# Designing a minibinder against Cas2

The target is the CRISPR-associated endonuclease Cas2 from Lysinibacillus.

Target sequence: MYVLVAYDVDAKRVAKVHKVLKKYLTWTQNSLFEGEITEGLLKQCMAEIAIKANPAVDSIYVYRIANPKHIKKGIYGIEKDFESMFL

Starting binder: QAENILFNGGIPLPFFIFENGKAYLKASYKDKIIVFEFDENGLKKSYNLKNEKEKKEFKERLKKLKYTEKLEEIKKFLLIRAKYFKEIKKILKQ

Computed backbone of the complex, before any changes:
């Protein structure tokens, strides 16, 4: 599967989080990583980050994309109907 | 879906990004369900879906929405969401 990982981590810890993410994914800009990864490796990556980050103030978000062909066409949506998730 | 599963007790926070330059984050905390509305400048508004007036107002916003197909828009809003983590947490807690 293809993932995007965006984060906002305190300057004291950001280098450590960046170093972990570089082991698994490709840094593209700012606080954004992306790449192909298995669910098992993603869980391992997030477990390493959990050791380095402070969950009270740091944020790390994972966005999963099932079809990487849609990435190159700029076709990404939420797989479920947006309205049904709120009603 | 974008989610902060490592730091908020594993609660998924669905994030929806649209062609009109808006994105919406649905978050649940205790007895509250809050939808946060973002644009390119950051967090703009929130809707408490337990409040019928706000729920109705939000439902009117849902009309004519189309998901974005542009990766650059998705990346932009993921970064904005990450930046506003503390503010979202503050609003959810009151």
């Amino acid at each position: 599967m293809y993932v995007l990982v965006a984060y906002d981590v305190d300057a004291k810890r950001v280098a450590k989080v960046h170093k972990v993410l570089k082991k698994y994914l490709t840094w593209t800009q700012n606080s954004l990583f992306e790449g192909e990864i298995t669910e098992g490796l993603l869980k391992q990556c997030m477990a390493e980050i959990a050791i380095k980050a402070n969950p009270a103030v740091d944020s790390i978000y994972v966005y999963r994309i099932a079809n990487p062909k849609h990435i190159k066409k700029g076709i990404y949506g939420i797989e479920k109907d947006f309205e049904s998730m709120f009603l | 879906q974008a989610e902060n599963i490592l730091f908020n007790g594993g609660i998924p926070l669905p994030f929806f990004i649209f062609e009109n330059g808006k994105a919406y984050l649905k978050a649940s905390y205790k007895d509250k369900i809050i939808v946060f509305e973002f644009d390119e400048n950051g967090l703009k508004k929130s809707y408490n879906l337990k409040n019928e007036k706000e729920k109705k107002e939000f439902k009117e916003r849902l009309k004519k929405l189309k998901y974005t197909e542009k990766l650059e828009e998705i990346k932009k809003f993921l970064l904005i969401r990450a930046k506003y983590f503390k503010e979202i947490k503050k609003i959810l807690k009151q």

All structures and binding effects below are computed predictions, not measurements.

## The binder's second helix and early strands

Design 1 changes binder threonine 68 to serine, lysine 70 to histidine, arginine 81 to glycine and phenylalanine 85 to glutamate. The starting binder has no reliable placement on the target, so its contacts are unknown. These substitutions are predicted to weaken binding, and the placement stays uncertain.

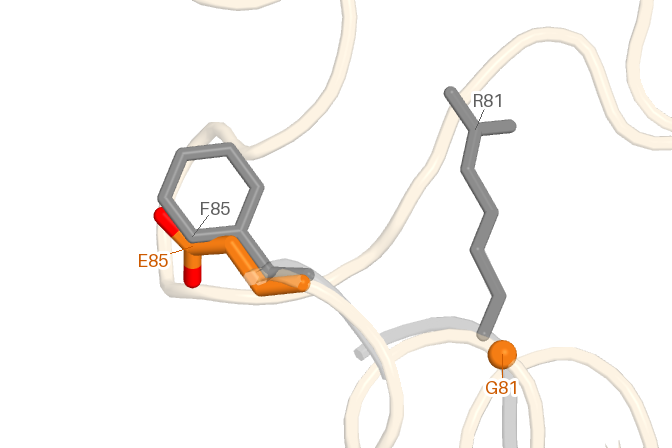
Phenylalanine 85 to glutamate and arginine 81 to glycine, with old side chains gray and new ones orange; target residues, blue elsewhere, are too distant to draw. Throughout, dashed lines are the polar contacts of just the one model drawn; the text follows the consensus of the predictions, so the two can differ.

Design 2 changes phenylalanine 7, in a loop, to tryptophan and helical phenylalanine 85 to aspartate. Relative to the start, the predicted interaction is about as strong. Asp85 hydrogen-bonds to target Ser59 while Trp7 finds no lasting partner, and neither is kept.

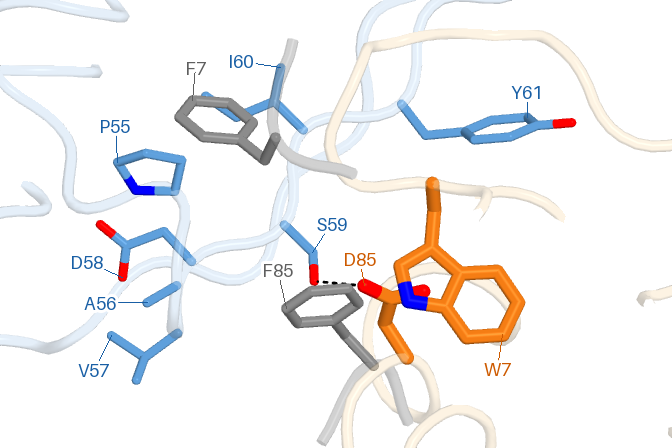
Phenylalanine 85 to aspartate and phenylalanine 7 to tryptophan, with target Pro55 through Tyr61.

Design 3 changes glycine 9 to alanine in the same loop. It compares unfavorably with the start in predicted binding. Alanine may restrict the backbone, but there is no trustworthy pose to check.

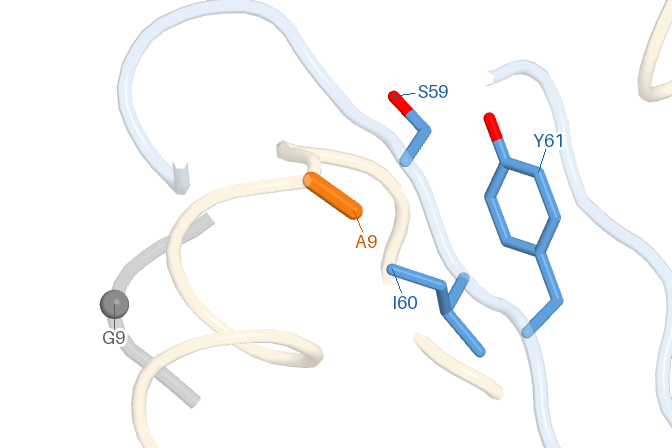
Glycine 9 to alanine, with target Ser59, Ile60 and Tyr61.

Design 4 shortens leucine 71 to valine in the second helix. Modelled binding afterward is weaker, again without a settled pose. Valine's lower helix propensity could contribute.

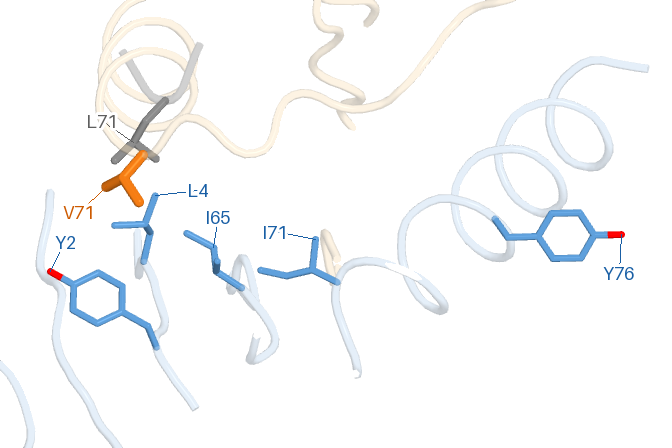
Leucine 71 to valine, with target Leu4, Ile65 and Ile71.

Design 5 changes leucine 6, in the first strand, to isoleucine and phenylalanine 85 to alanine. The model leaves binding about the same and the placement unresolved, so the start stays.

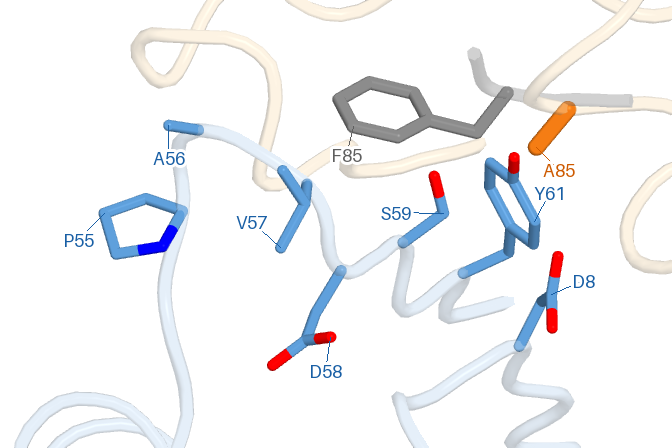
Phenylalanine 85 to alanine, with target Asp8, Ser59 and Tyr61.

Design 6 changes phenylalanine 18 to tyrosine and lysine 26 to isoleucine, in the second and third strands. This binder is a weaker predicted hit than the start, with no dependable contacts to explain why.

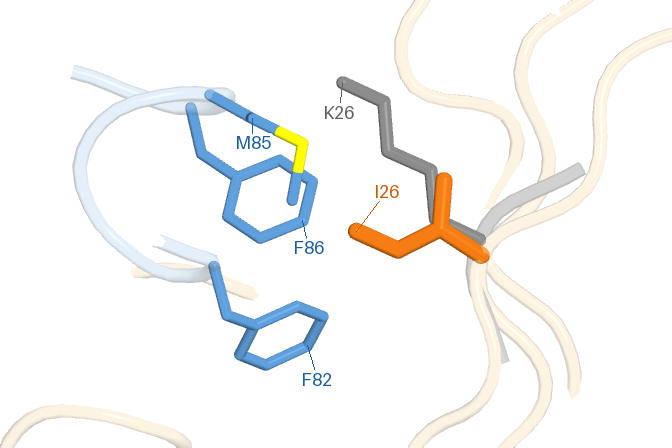
Lysine 26 to isoleucine, with target Phe82, Met85 and Phe86.

Design 7 changes alanine 2 to asparagine, asparagine 4 to leucine, leucine 6 to alanine and proline 14 to histidine, in and around the first strand. The substitutions leave predicted binding roughly as is and are dropped. Asn2 lies against target Tyr63, Leu4 grazes target Tyr61 through Tyr63, Ala6 meets target Ile60, and His14 has no regular contact.

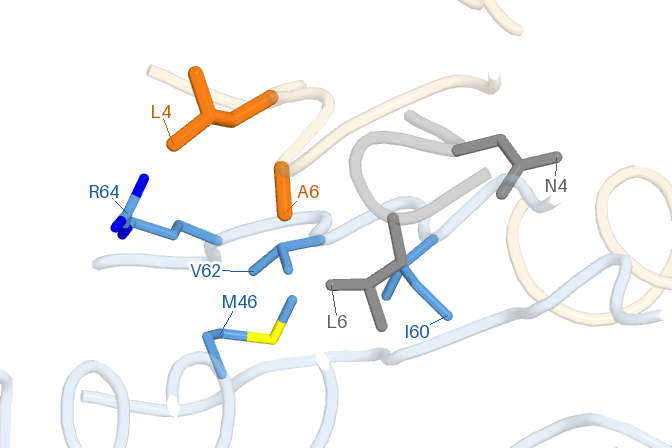
Leucine 6 to alanine and asparagine 4 to leucine, with target Met46, Ile60, Val62 and Arg64.

Design 8 changes isoleucine 17 to arginine in the second strand. Relative to the start, the computed interaction is weaker. The pose remains doubtful, though a charge here might disturb hydrophobic packing.

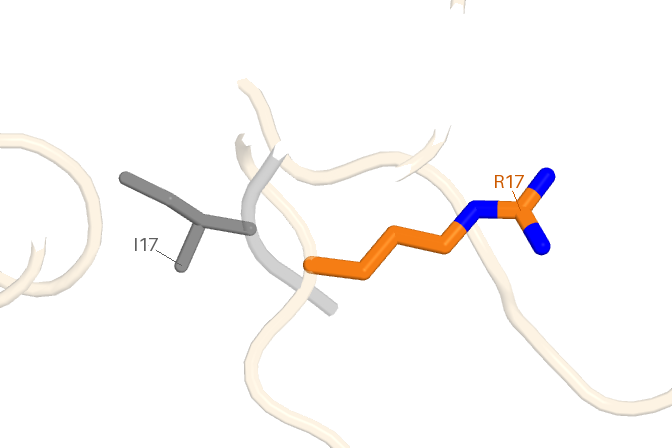
Isoleucine 17 to arginine, with no target residue near enough to draw.

## Around target Tyr61 and Phe82

Design 9 changes alanine 82 to arginine in the binder's second helix. It falls below the start in predicted binding. The long side chain may not fit, but no firm pose supports that guess.

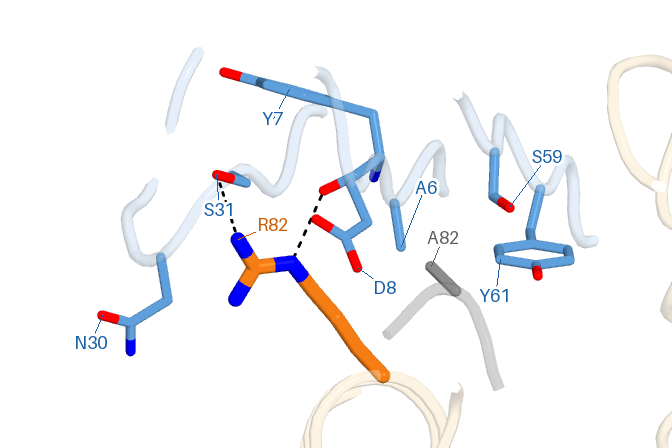
Alanine 82 to arginine, with target Ala6, Tyr7, Asp8 and Tyr61.

Design 10 changes the neighboring arginine 81, whose partners are also unknown, to phenylalanine. Predicted binding afterward is far stronger, making this the best design so far. Phe81 packs against target Tyr61. This substitution comes alone, so the credit is its own: a ring on the tyrosine probably provides an anchor that neither flexible, charged arginine nor design 1's glycine supplies.

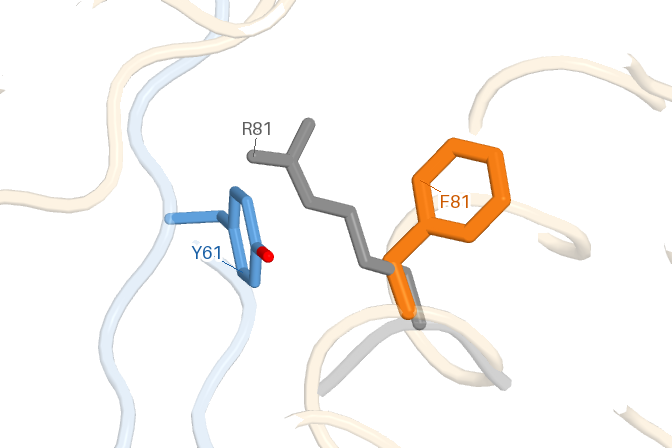
Arginine 81 to phenylalanine, with target Tyr61.

Design 11 changes leucine 62, which rests on target Phe82 from the first helix, to phenylalanine. The model says this weakens the interface. The ring reaches target Phe82 and Glu83, but the binder shifts. Despite new packing on target Phe86, binder Glu3 loses its backbone hydrogen bond to target Val62 and its salt bridge to target Arg64. Extra bulk at one site apparently costs pairing at another.

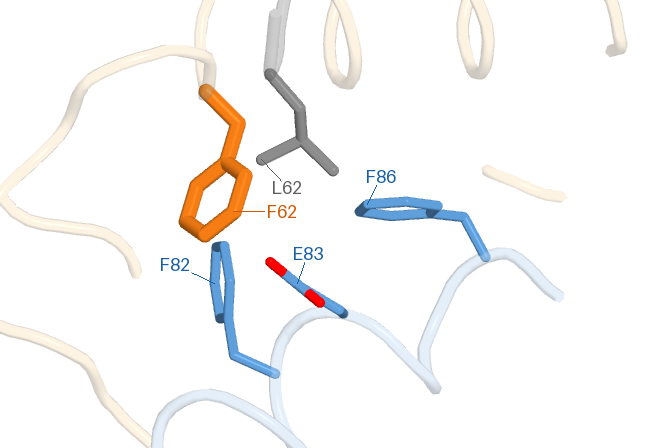
Leucine 62 to phenylalanine, with target Phe82, Glu83 and Phe86.

Design 12 changes alanine 2 to isoleucine, glutamate 3 to aspartate, glutamate 19 to leucine and leucine 62 to tryptophan. Of the old residues, Ala2 touches target Tyr61, Glu3 bonds to target Val62 and Arg64, Glu19 brushes target Tyr76, and Leu62 contacts target Phe82. This binder is a weaker predicted hit than the best design so far. Trp62 covers target Phe82 and Phe86, but the pose moves again. Asp3 merely touches target Arg64, and binder Ile5 loses its backbone bond to target Ile60. Crowding at position 62 fits both designs, though the shortened acid may also matter.

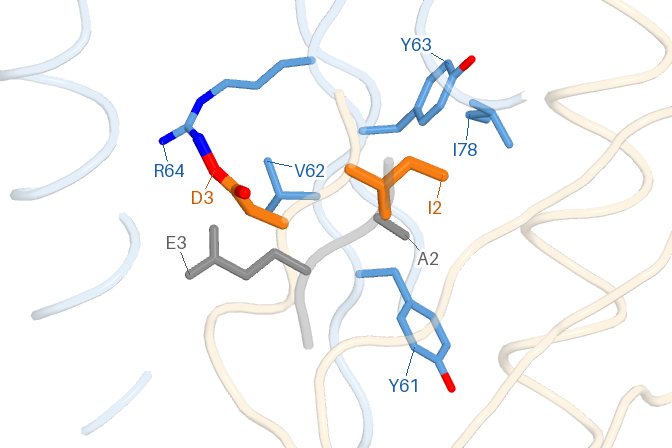
Glutamate 3 to aspartate and alanine 2 to isoleucine, with target Tyr61 through Arg64 and Ile78.

Design 13 changes asparagine 4 to leucine and phenylalanine 85 to aspartate. Both old residues contact target Ser59 and Tyr61, with Asn4 hydrogen-bonding to the serine. The pair is predicted to strengthen binding and is carried forward. Leu4 stays against target Tyr61, while Asp85 hydrogen-bonds to both target residues, whose hydroxyls suit a carboxylate. Neither substitution is tested alone, and each appeared earlier without a gain, so their value may depend on each other or on Phe81.

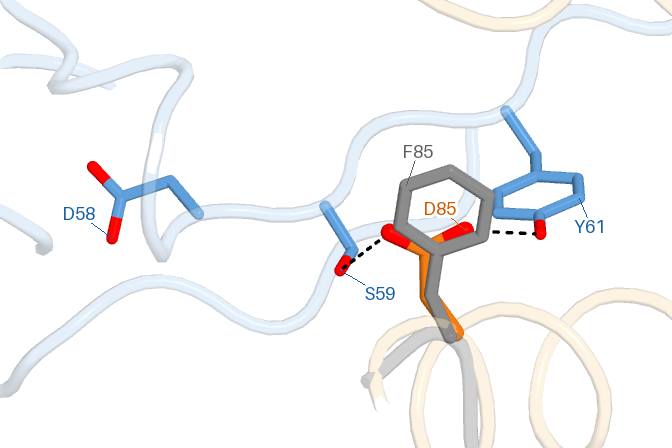
Phenylalanine 85 to aspartate, with target Asp58, Ser59 and Tyr61.

## The target's Ile60 pocket and C-terminal tail

Design 14 changes phenylalanine 7 to tyrosine, valine 35 to glutamate, leucine 79 to lysine and lysine 86 to asparagine. Binder Phe7 sits among target Ile49, Ala50, Pro55 and Ile60; the others touch target Phe86, Ser31 and Val57, respectively. Relative to the best design so far, the predicted interaction is far weaker, and no reliable pose survives. Charging hydrophobic contact positions is a plausible cause, but the blame cannot be divided.

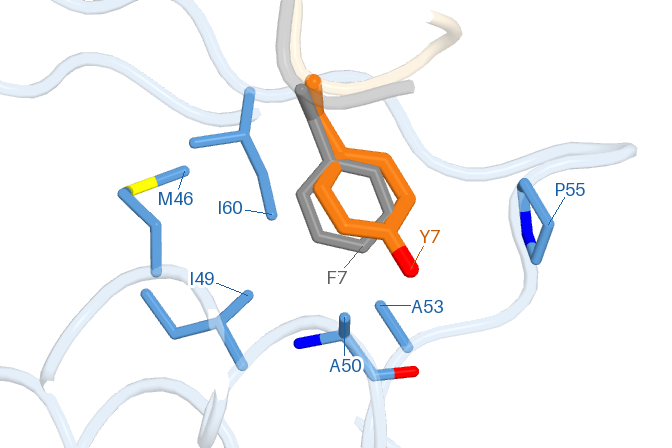
Phenylalanine 7 to tyrosine, with target Ile49, Ala50, Pro55 and Ile60.

Design 15 changes tyrosine 24 to alanine and tyrosine 67 to glutamate. The first, in a strand, lies on target Phe86; the second, in a loop, meets target Lys80 and Phe82. The result falls far below the best design so far in predicted binding, and its placement becomes uncertain. Removing both rings probably strips important cover from the target's hydrophobic tail.

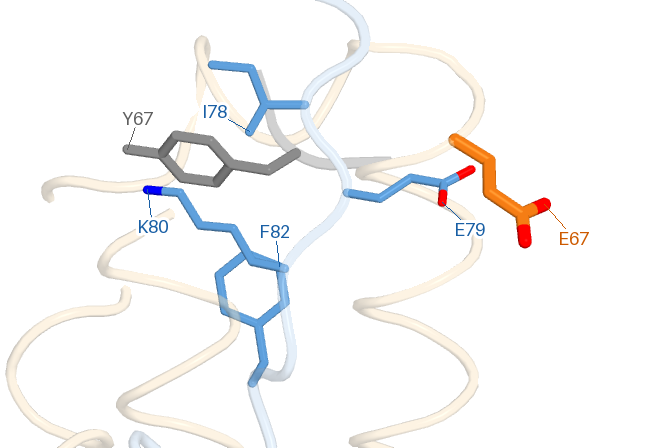
Tyrosine 67 to glutamate, with target Ile78, Glu79, Lys80 and Phe82.

Design 16 changes phenylalanine 7 to tyrosine, phenylalanine 16 to leucine, lysine 59 to phenylalanine and tyrosine 67 to phenylalanine. Phe7 occupies its pocket, while the others contact the target's tail between Lys80 and Leu87. Computed binding afterward is weaker. Tyr7 gains a backbone bond to target Ile60 and touches target Met46, but leaves Ile49 and Pro55. Leu16 loses target Met85, and Phe67 loses target Lys80. These losses may outweigh Phe59's new contact with target Phe86.

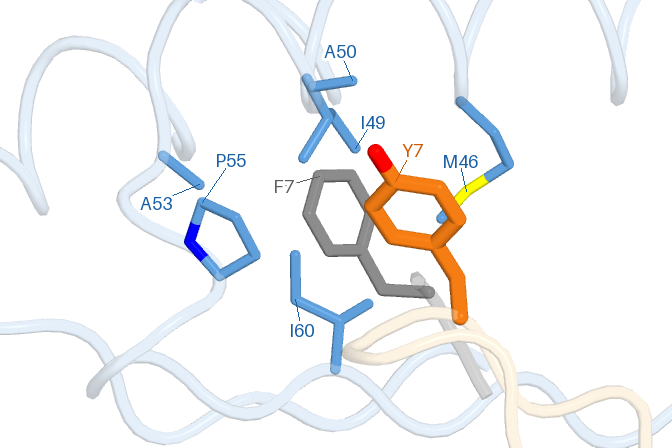
Phenylalanine 7 to tyrosine, with target Met46, Ile49, Ala50, Pro55 and Ile60.

Design 17 changes alanine 2 to asparagine, isoleucine 5 to phenylalanine, phenylalanine 7 to tryptophan and asparagine 8 to serine. Ala2 and Ile5 only skim the target strand from Ile60 to Arg64, Phe7 sits in its pocket, and Asn8 lacks a steady partner. The model says these substitutions strengthen the interface, and all are kept. Trp7 retains the pocket contacts and adds target Met46, Ala53 and Asn54. Phe5 and Trp7 make backbone bonds to target Val62 and Ile60, and Asn2 hydrogen-bonds to target Tyr63 and the Ala66 backbone. Ser8 grazes target Pro55. Fuller packing and strand pairing probably act together; design 2 suggests that tryptophan needs a binder already held in place.

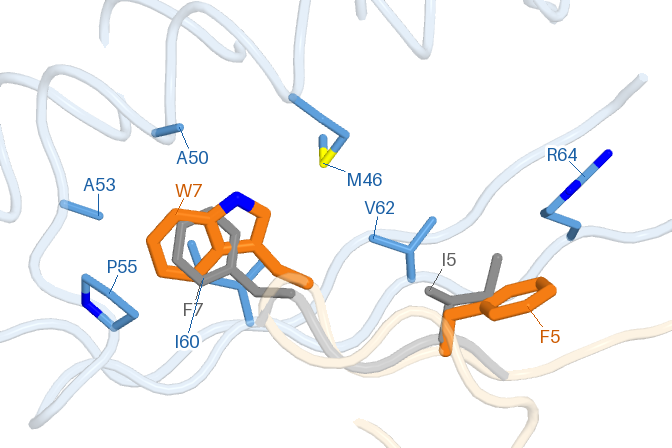
Phenylalanine 7 to tryptophan and isoleucine 5 to phenylalanine, with target Met46, Pro55, Ile60, Val62 and Arg64.

Design 18 changes phenylalanine 15, which packs on target Tyr63, to arginine and asparagine 20, a loop residue without lasting contacts, to proline. This binder is a weaker predicted hit than the best design so far. Arg15 hydrogen-bonds to the backbone of target Met85, while binder Phe16 leaves target Met85 and Phe86 for Tyr63. The rearrangement probably costs hydrophobic packing, although Pro20 may also strain its loop.

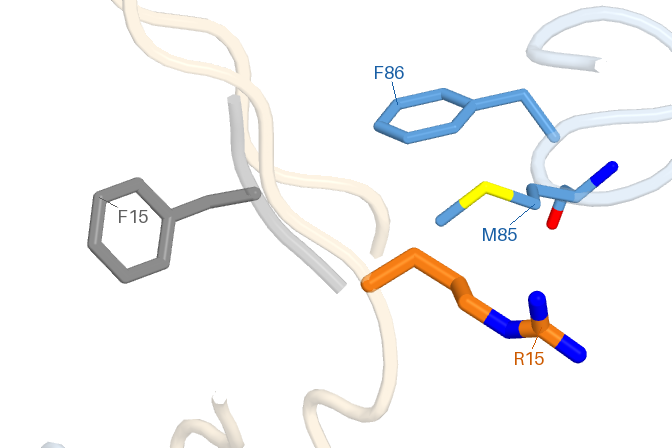
Phenylalanine 15 to arginine, with target Met85 and Phe86.

## What the target wants

Design 17 is the best overall, with a confidently modelled interface and far stronger predicted binding than the start.

Its sequence: QNELFLWSGGIPLPFFIFENGKAYLKASYKDKIIVFEFDENGLKKSYNLKNEKEKKEFKERLKKLKYTEKLEEIKKFLLIFAKYDKEIKKILKQ

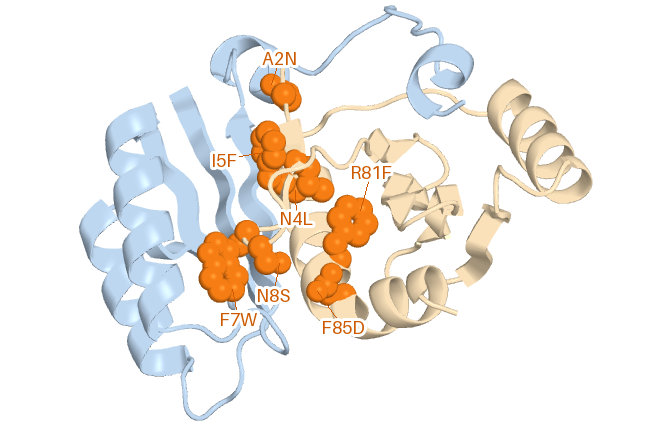
The whole final complex, target pale blue and binder pale orange, with side chains that differ from the start as orange spheres.

The predictions favor an aromatic ring at binder position 81 against target Tyr61, the only gain traced to a single substitution. Alongside it, they favor Leu4 on the same tyrosine and Asp85 accepting hydrogen bonds from target Ser59 and Tyr61. Binder Glu3, Phe5 and Trp7 pair through their backbones with target Arg64, Val62 and Ile60, while Asn2 adds hydrogen bonds and the tryptophan fills the largely hydrophobic pocket beside target Met46, Ile49 and Pro55.

They also favor hydrophobic cover for target Phe82, Met85 and Phe86, supplied by binder Phe16, Tyr24, Val35 and Leu62. Large rings at position 62 are best avoided, since they accompany a shifted pose and lost strand pairing. Tyrosine at 7, losing the rings at 16 or 24, and charges at 15, 35, 67 or 79 also look unfavorable, though each is tested only alongside other substitutions.